Designing a minibinder against a Vibrio DUF7709 protein

A phenylalanine set in a loop, with greasy and charged neighbours nearby, marks the binding site on this target, a DUF7709 domain-containing protein from Vibrio. The binder has 78 residues and meets the site with two helices and the loop between them. All structures here are computed rather than measured, as is every verdict on whether a mutation helps, harms or preserves binding.

Target sequence: MDKNTSLAQQLSAVNHKIVVEGQVLPIVTLKDGTKIPTGTVGAMLHNIIRYNEGERGEVVQDLKLAIPALASFGLFELFTPEEWILGDNPGRCFVGHLAQVYIEQGTVEGFKGK

Starting binder sequence: GEEEESEEELEERAERAREKLEKLEYLLLLGEQDMRQVKPSSNSEFQKALSEFINKVEARARKVEAEIERLEREARRR

The two are predicted to dock like this:
């Protein structure tokens, strides 16, 4: 993905993968000023399924892209990263680890699993 | 532990719980909107995952609502 494209544009492109063609995905502003395109939760869950089917590359990048937005409105305070890691769902576990890295380091760019 | 919290301490806990509830209610809105906008497909696994996520958020919200009610009732007793 081109780094000059804004995060909101990149996230919107990811979210459009799960909706009917031509659908508008409005941006919602939370009380604290955070702006999130609609479709972000659905795209994450869809990409978790793709991850579980063995897809990597684009799926990994799309999951990483969503983490800062989801964290900023408190998703990982409501459902802690540890809750995502538990169980036998590889994609949810991957998201939980991304969330831990993001909370600890402020970025997911360096997380590769090496 | 504390045998009895002050009215102010109970009100602070209730306020934090209300903030949590607002975020949970927002997640419900996002999830339900996503369910409506999902592409027509035979992929029931995705629709089931989204429904399960919505159910978990709703269950957590109900627990937080109950906690708020308890805290507010106790604060009024002070």
């Amino acid at each position: 993905m081109d780094k000059n494209t804004s995060l909101a544009q990149q996230l919107s492109a990811v979210n459009h993968k799960i909706v009917v063609e031509g659908q508008v995905l409005p941006i919602v502003t939370l009380k604290d000023g955070t702006k999130i395109p609609t479709g972000t939760v659905g795209a994450m869950l869809h990409n978790i399924i793709r991850y579980n089917e063995g897809e990597r590359g684009e799926v990994v990048q799309d999951l990483k892209l969503a983490i800062p937005a989801l964290a900023s409105f408190g998703l990982f305070e409501l459902f802690t990263p540890e809750e995502w890691i538990l169980g036998d769902n590889p994609g949810r576990c991957f998201v939980g680890h991304l969330a831990q890295v993001y909370i600890e380091q402020g970025t997911v760019e360096g997380f590769k699993g090496k | 532990g504390e045998e009895e919290e002050s009215e102010e301490e109970l009100e602070e806990r209730a306020e934090r719980a209300r903030e949590k509830l607002e975020k949970l209610e927002y997640l419900l809105l996002l999830g339900e909107q996503d369910m409506r906008q999902v592409k027509p497909s035979s992929n029931s696994e995705f629709q089931k995952a989204l429904s399960e996520f919505i159910n978990k958020v709703e269950a957590r919200a109900r627990k937080v609502e109950a906690e708020i009610e308890r805290l507010e009732r106790e604060a009024r007793r002070r």

Each variant is made from the working design, the best so far, and compared with it.

Binder Phe46, in helix 2, lies against target Gly42, Leu45, His46 and Ile49. What does F46H do? Predicted affinity stays about the same, and Phe46 remains. Histidine touches the same target side chains and hydrogen-bonds to the Gly42 backbone, so a more polar ring can apparently cover this patch too.

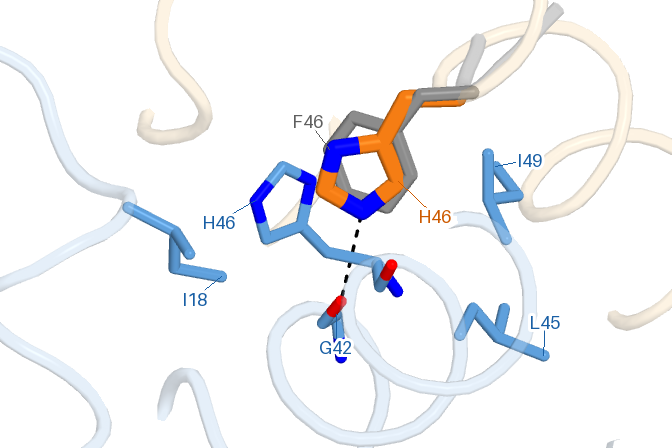
F46H beside target Gly42, Leu45, His46 and Ile49, with the old side chain gray, the new one orange and target residues blue. Dashes in these pictures mark polar contacts in a single prediction; the text follows the consensus of the predictions, so the two can differ.

Binder Arg60, in helix 2, hydrogen-bonds to the backbone of target Leu78, rests on Phe79 and forms a salt bridge with Glu83. How does R60T fare? It brings a large predicted loss and is dropped. The variant cannot be placed reliably on the target, probably because short, neutral threonine offers neither the reach nor the charge of arginine.

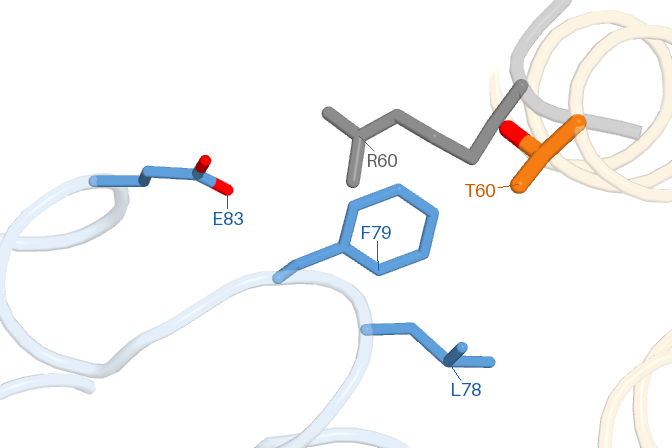
R60T with target Leu78, Phe79 and Glu83.

In helix 1, binder Gln33 touches target Thr38, while binder Asp34 hydrogen-bonds to the backbone of target Gly39 and Gly42. What follows from Q33M+D34G? The pair is expected to reduce affinity and is set aside. Methionine reaches target Pro26 as well as Thr38, but glycine only grazes Gly39, and binder Arg60 loses its salt bridge. Losing the aspartate's hydrogen bonds is a likely cause, though neither mutation is tested alone.

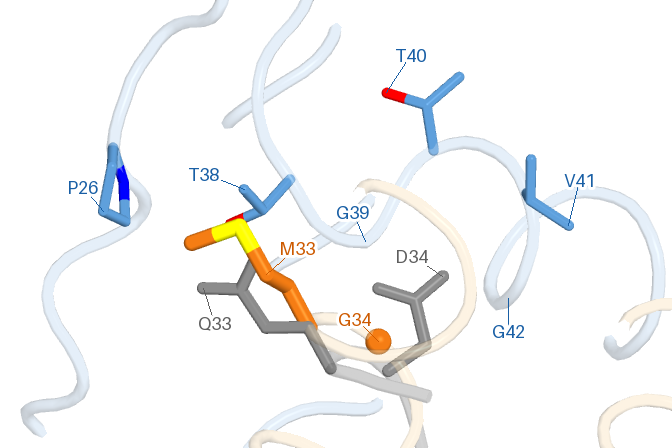
Q33M+D34G with target Pro26, Thr38, Gly39 and Gly42.

Also in helix 1, binder Lys23 leans on target Phe73, and binder Leu30 just brushes target Thr38. What about K23R+L30M? Predicted affinity rises, and this becomes the working design. Arginine keeps the contact with target Phe73, hydrogen-bonds to its backbone, touches target Leu30 and forms a salt bridge with Asp32. Methionine settles against target Ile36 and Phe73. Arginine's broad charged tip and methionine's flexible nonpolar chain may both contribute.

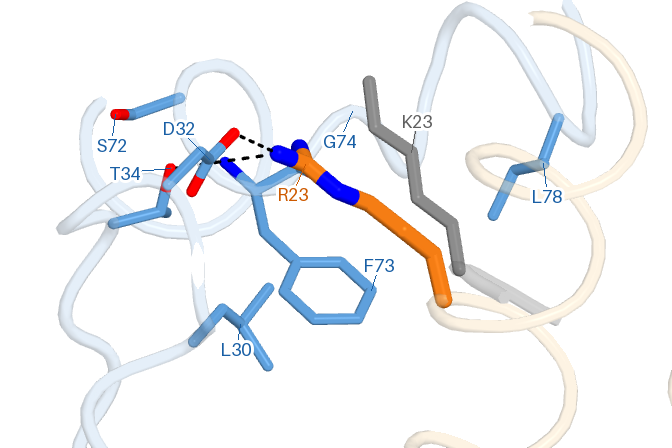
K23R with target Leu30, Asp32 and Phe73.

Binder Arg23 now engages target Leu30, Asp32 and Phe73. What happens with R23Y? It is predicted to impair binding severely, so arginine stays. No dependable bound arrangement emerges. A rigid, neutral ring cannot pair its charge with target Asp32 and may fit poorly in the space.

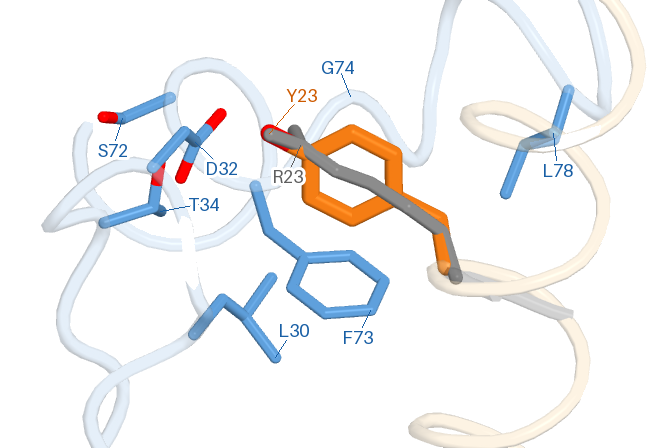
R23Y, laid onto the earlier design's pose, with target Leu30, Asp32 and Phe73.

Binder Gln37, in helix 1, touches target Val19, hydrogen-bonds to Gln23 and pairs backbone to backbone with Val20. Binder Phe46 still covers the patch around target Leu45. How does Q37A+F46N compare? The result is a predicted loss, and neither mutation is kept. Alanine retains the backbone pairing but loses the hydrogen bond to target Gln23. Asparagine hydrogen-bonds to target His46 but leaves Gly42, Leu45 and Ile49. Either change could be responsible.

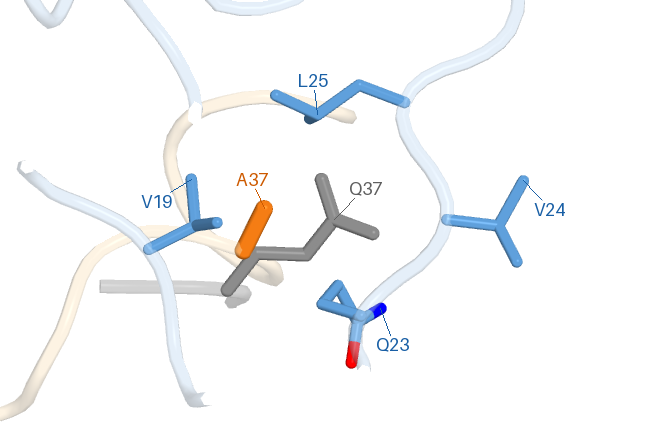
Q37A with target Val19, Gln23, Val24 and Leu25.

What does F46N do alone, replacing the ring that spans target Gly42, Leu45, His46 and Ile49? Predicted affinity falls, and the working design stands. Asparagine again meets only target His46. Since histidine is tolerated here, the likely problem is lost coverage of the nonpolar patch more than polarity itself.

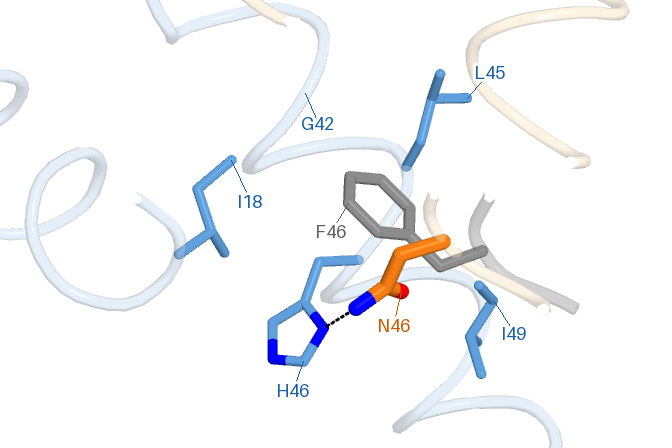
F46N with target Gly42, Leu45, His46 and Ile49.

Binder Ser41 sits in the loop with no lasting target contact, while binder Gln37 and Phe46 lie by target Val19 and Leu45, respectively. Where does Q37A+S41T+F46N lead? It is expected to reduce affinity and is discarded. Threonine finds no steady partner, alanine lacks the backbone pairing with target Val20, and asparagine again reaches only target His46. F46N, unfavorable alone, may be enough to explain the result.

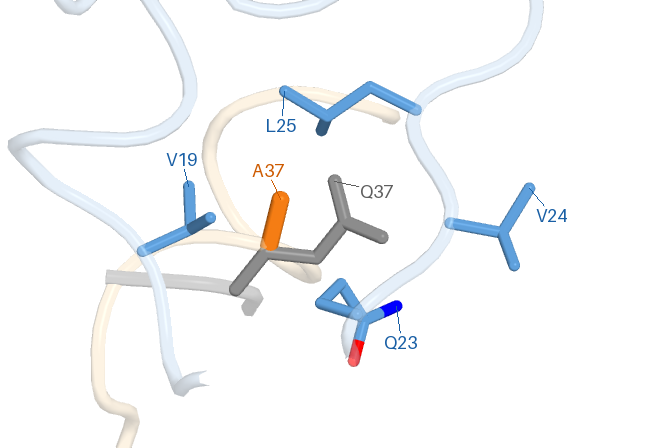
Q37A beside target Val19, Gln23, Val24 and Leu25.

Binder Leu24, in helix 1, contacts target Leu78 and Phe79, while binder Lys56, in helix 2, sits near the like charge of target Arg92. What is the effect of L24M+K56M? The variant is predicted to impair binding and is not adopted. Binder Met56 removes the charge conflict and touches target Phe79, but binder Met24 keeps only target Leu78. Poorer packing at position 24 may outweigh any electrostatic relief.

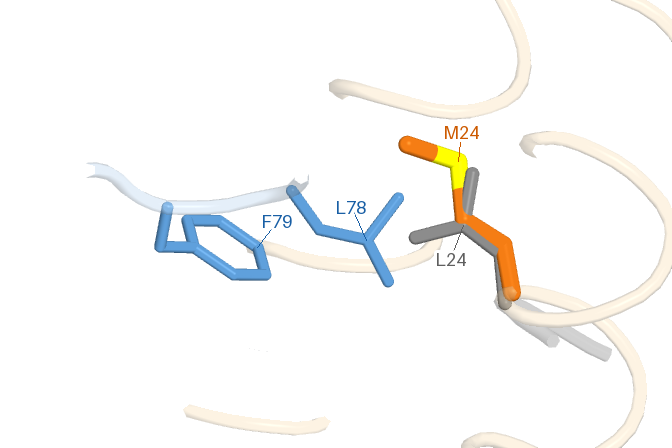
L24M with target Leu78 and Phe79.

In helix 1, binder Lys20 touches target Leu78, and binder Tyr26 lies across target Val28, Leu30 and Phe73. How does K20I+Y26L turn out? Predicted binding is essentially unchanged, and neither mutation is carried forward. Isoleucine scarcely reaches target Leu78, while leucine keeps the tyrosine's partners, suggesting that position 26 does not need an aromatic ring.

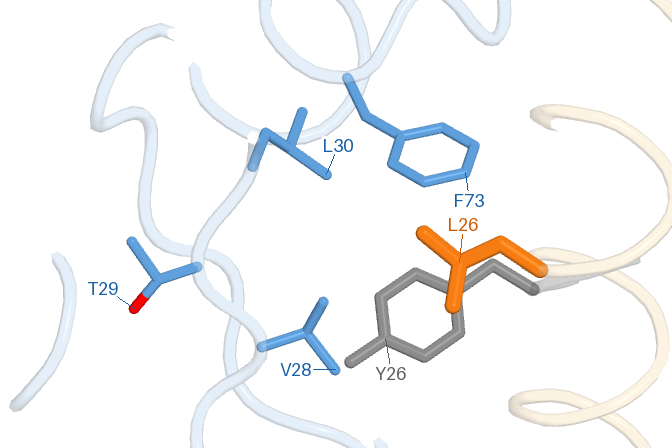
Y26L with target Val28, Leu30 and Phe73.

Binder Leu27, in helix 1, meets target Phe73 and Leu75. Binder Phe46 covers the target's Leu45 patch, and binder Arg60 engages target Leu78, Phe79 and Glu83. What comes of L27V+F46L+R60H? Predicted affinity falls, so the variant is dropped. Valine loses target Leu75, while leucine keeps most of the patch. Histidine still hydrogen-bonds to target Leu78 but gives up Phe79 and the Glu83 salt bridge. Shorter reach is a plausible cause, though no single mutation can be blamed.

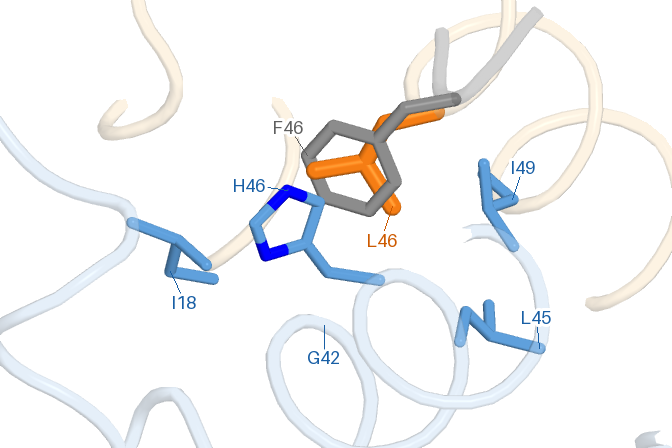
F46L with target Gly42, Leu45, His46 and Ile49.

With binder Tyr26 still against target Val28, Leu30 and Phe73, what does Y26I do? It is expected to enhance affinity and joins the working design. Isoleucine touches only target Phe73, and binder Met30 loses its own contact with that ring. The contacts do not explain this gain, or why the earlier variant with leucine here shows none.

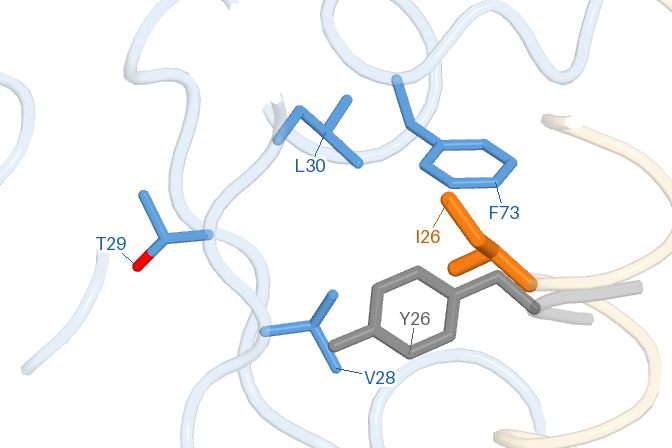
Y26I with target Val28, Leu30 and Phe73.

Binder Gln33 rests against target Thr38. How does Q33I fare? Predicted affinity falls sharply, and glutamine stays. Isoleucine instead meets target Ile18, Val19 and Leu25. New contacts appear elsewhere, but binder Glu22 loses its salt bridge with target Lys31, binder Arg23 its hydrogen bond to target Phe73, and binder Leu24 its contact with target Phe79. Such distant changes suggest that helix 1 shifts into a less favorable position.

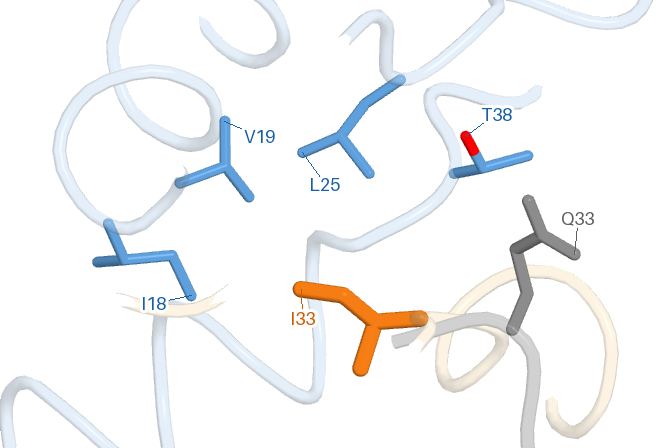
Q33I with target Ile18, Val19, Leu25 and Thr38.

Binder Lys20 touches target Leu78. In helix 2, binder Glu45 touches target Ile49 near the like-charged Glu53, and binder Phe46 now reaches target Ile18 along with its usual patch. What about K20R+E45A+F46M? Little change in affinity is expected, and the working design stands. Arginine keeps target Leu78, alanine sheds the charge conflict but hardly reaches Ile49, and methionine covers the patch apart from Ile18. Small gains and losses may cancel.

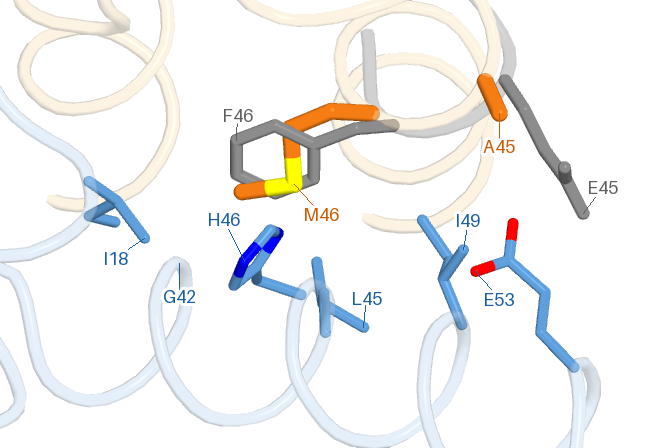
E45A+F46M with target Ile18, Leu45, His46, Ile49 and Glu53.

With binder Lys20 on target Leu78 and binder Lys56 near target Arg92, what does K20M+K56E do? Predicted affinity holds roughly level, and the pair is not kept. Methionine preserves the Leu78 contact, and glutamate forms a salt bridge with Arg92. That bridge may be worth little, since charged groups give up favorable contact with water in order to pair.

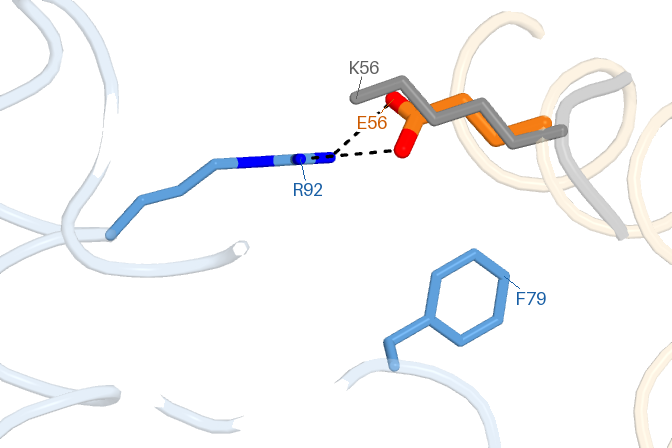
K56E with target Phe79 and Arg92.

Binder Gly31, in helix 1, has no steady target partner. Binder Lys56 lies near target Arg92, and binder Arg60 engages target Leu78, Phe79 and Glu83. What results from G31L+K56E+R60K? The combination is predicted to improve binding and becomes the working design. Leucine reaches target Val41, while glutamate pairs with Arg92 and touches Phe79. Lysine keeps target Phe79 and the Glu83 salt bridge but loses the hydrogen bond to Leu78. Leucine adds nonpolar contact and favors a helix more than glycine does, which may help, but the mutations' effects cannot be separated.

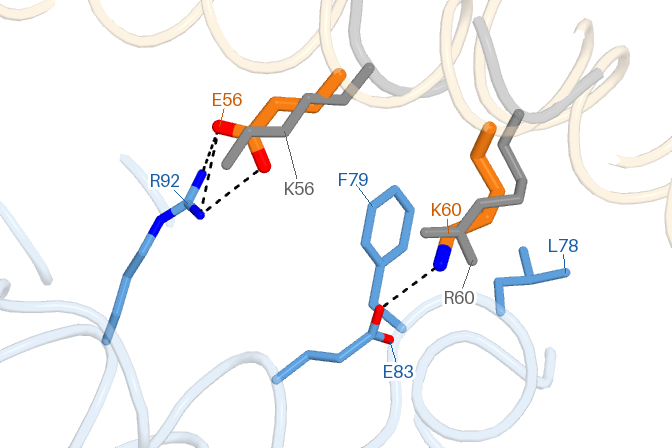
K56E+R60K with target Leu78, Phe79, Glu83 and Arg92.

The best design overall therefore carries K23R+Y26I+L30M+G31L+K56E+R60K. It shows a large predicted gain over the start, and its interface is modelled with confidence.

Final binder sequence: GEEEESEEELEERAERAREKLERLEILLLMLEQDMRQVKPSSNSEFQKALSEFINEVEAKARKVEAEIERLEREARRR

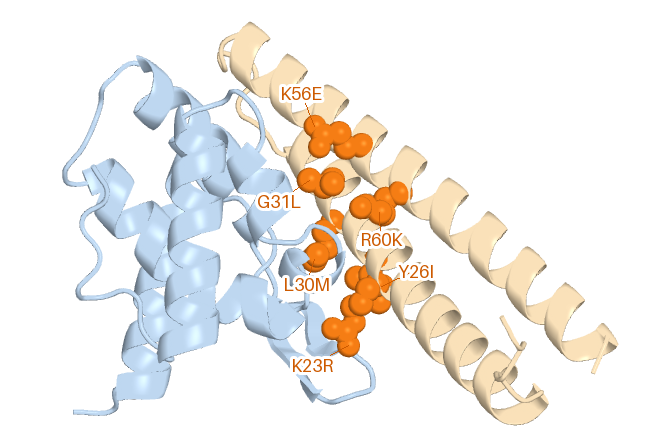
The final complex, with the target pale blue, the binder pale orange and side chains that differ from the start as orange spheres.

Against this target, the predictions favor nonpolar coverage flanked by long, complementary charged side chains. On helix 1, they favor Arg23 reaching target Asp32 and Phe73, with binder Ile26, Leu27 and Met30 gathered around that ring, binder Leu24 on target Leu78, and binder Leu31 on target Val41. Binder Asp34, Gln37 and Lys39 supply hydrogen bonds to the target backbone.

On helix 2, position 46 calls for enough bulk to cover target Leu45 and Ile49: phenylalanine serves, as apparently do histidine and methionine. Binder Phe53 and Val57 cover target Phe79, the loop phenylalanine. Position 60 suits a long positive side chain that reaches target Glu83, and glutamate at 56 complements target Arg92, though it has no demonstrated benefit alone.

The predictions argue against tyrosine at binder position 23, isoleucine at 33, asparagine at 46 and threonine at 60, and less directly against removing Asp34. A new contact is not expected to help much when it comes at the cost of established ones.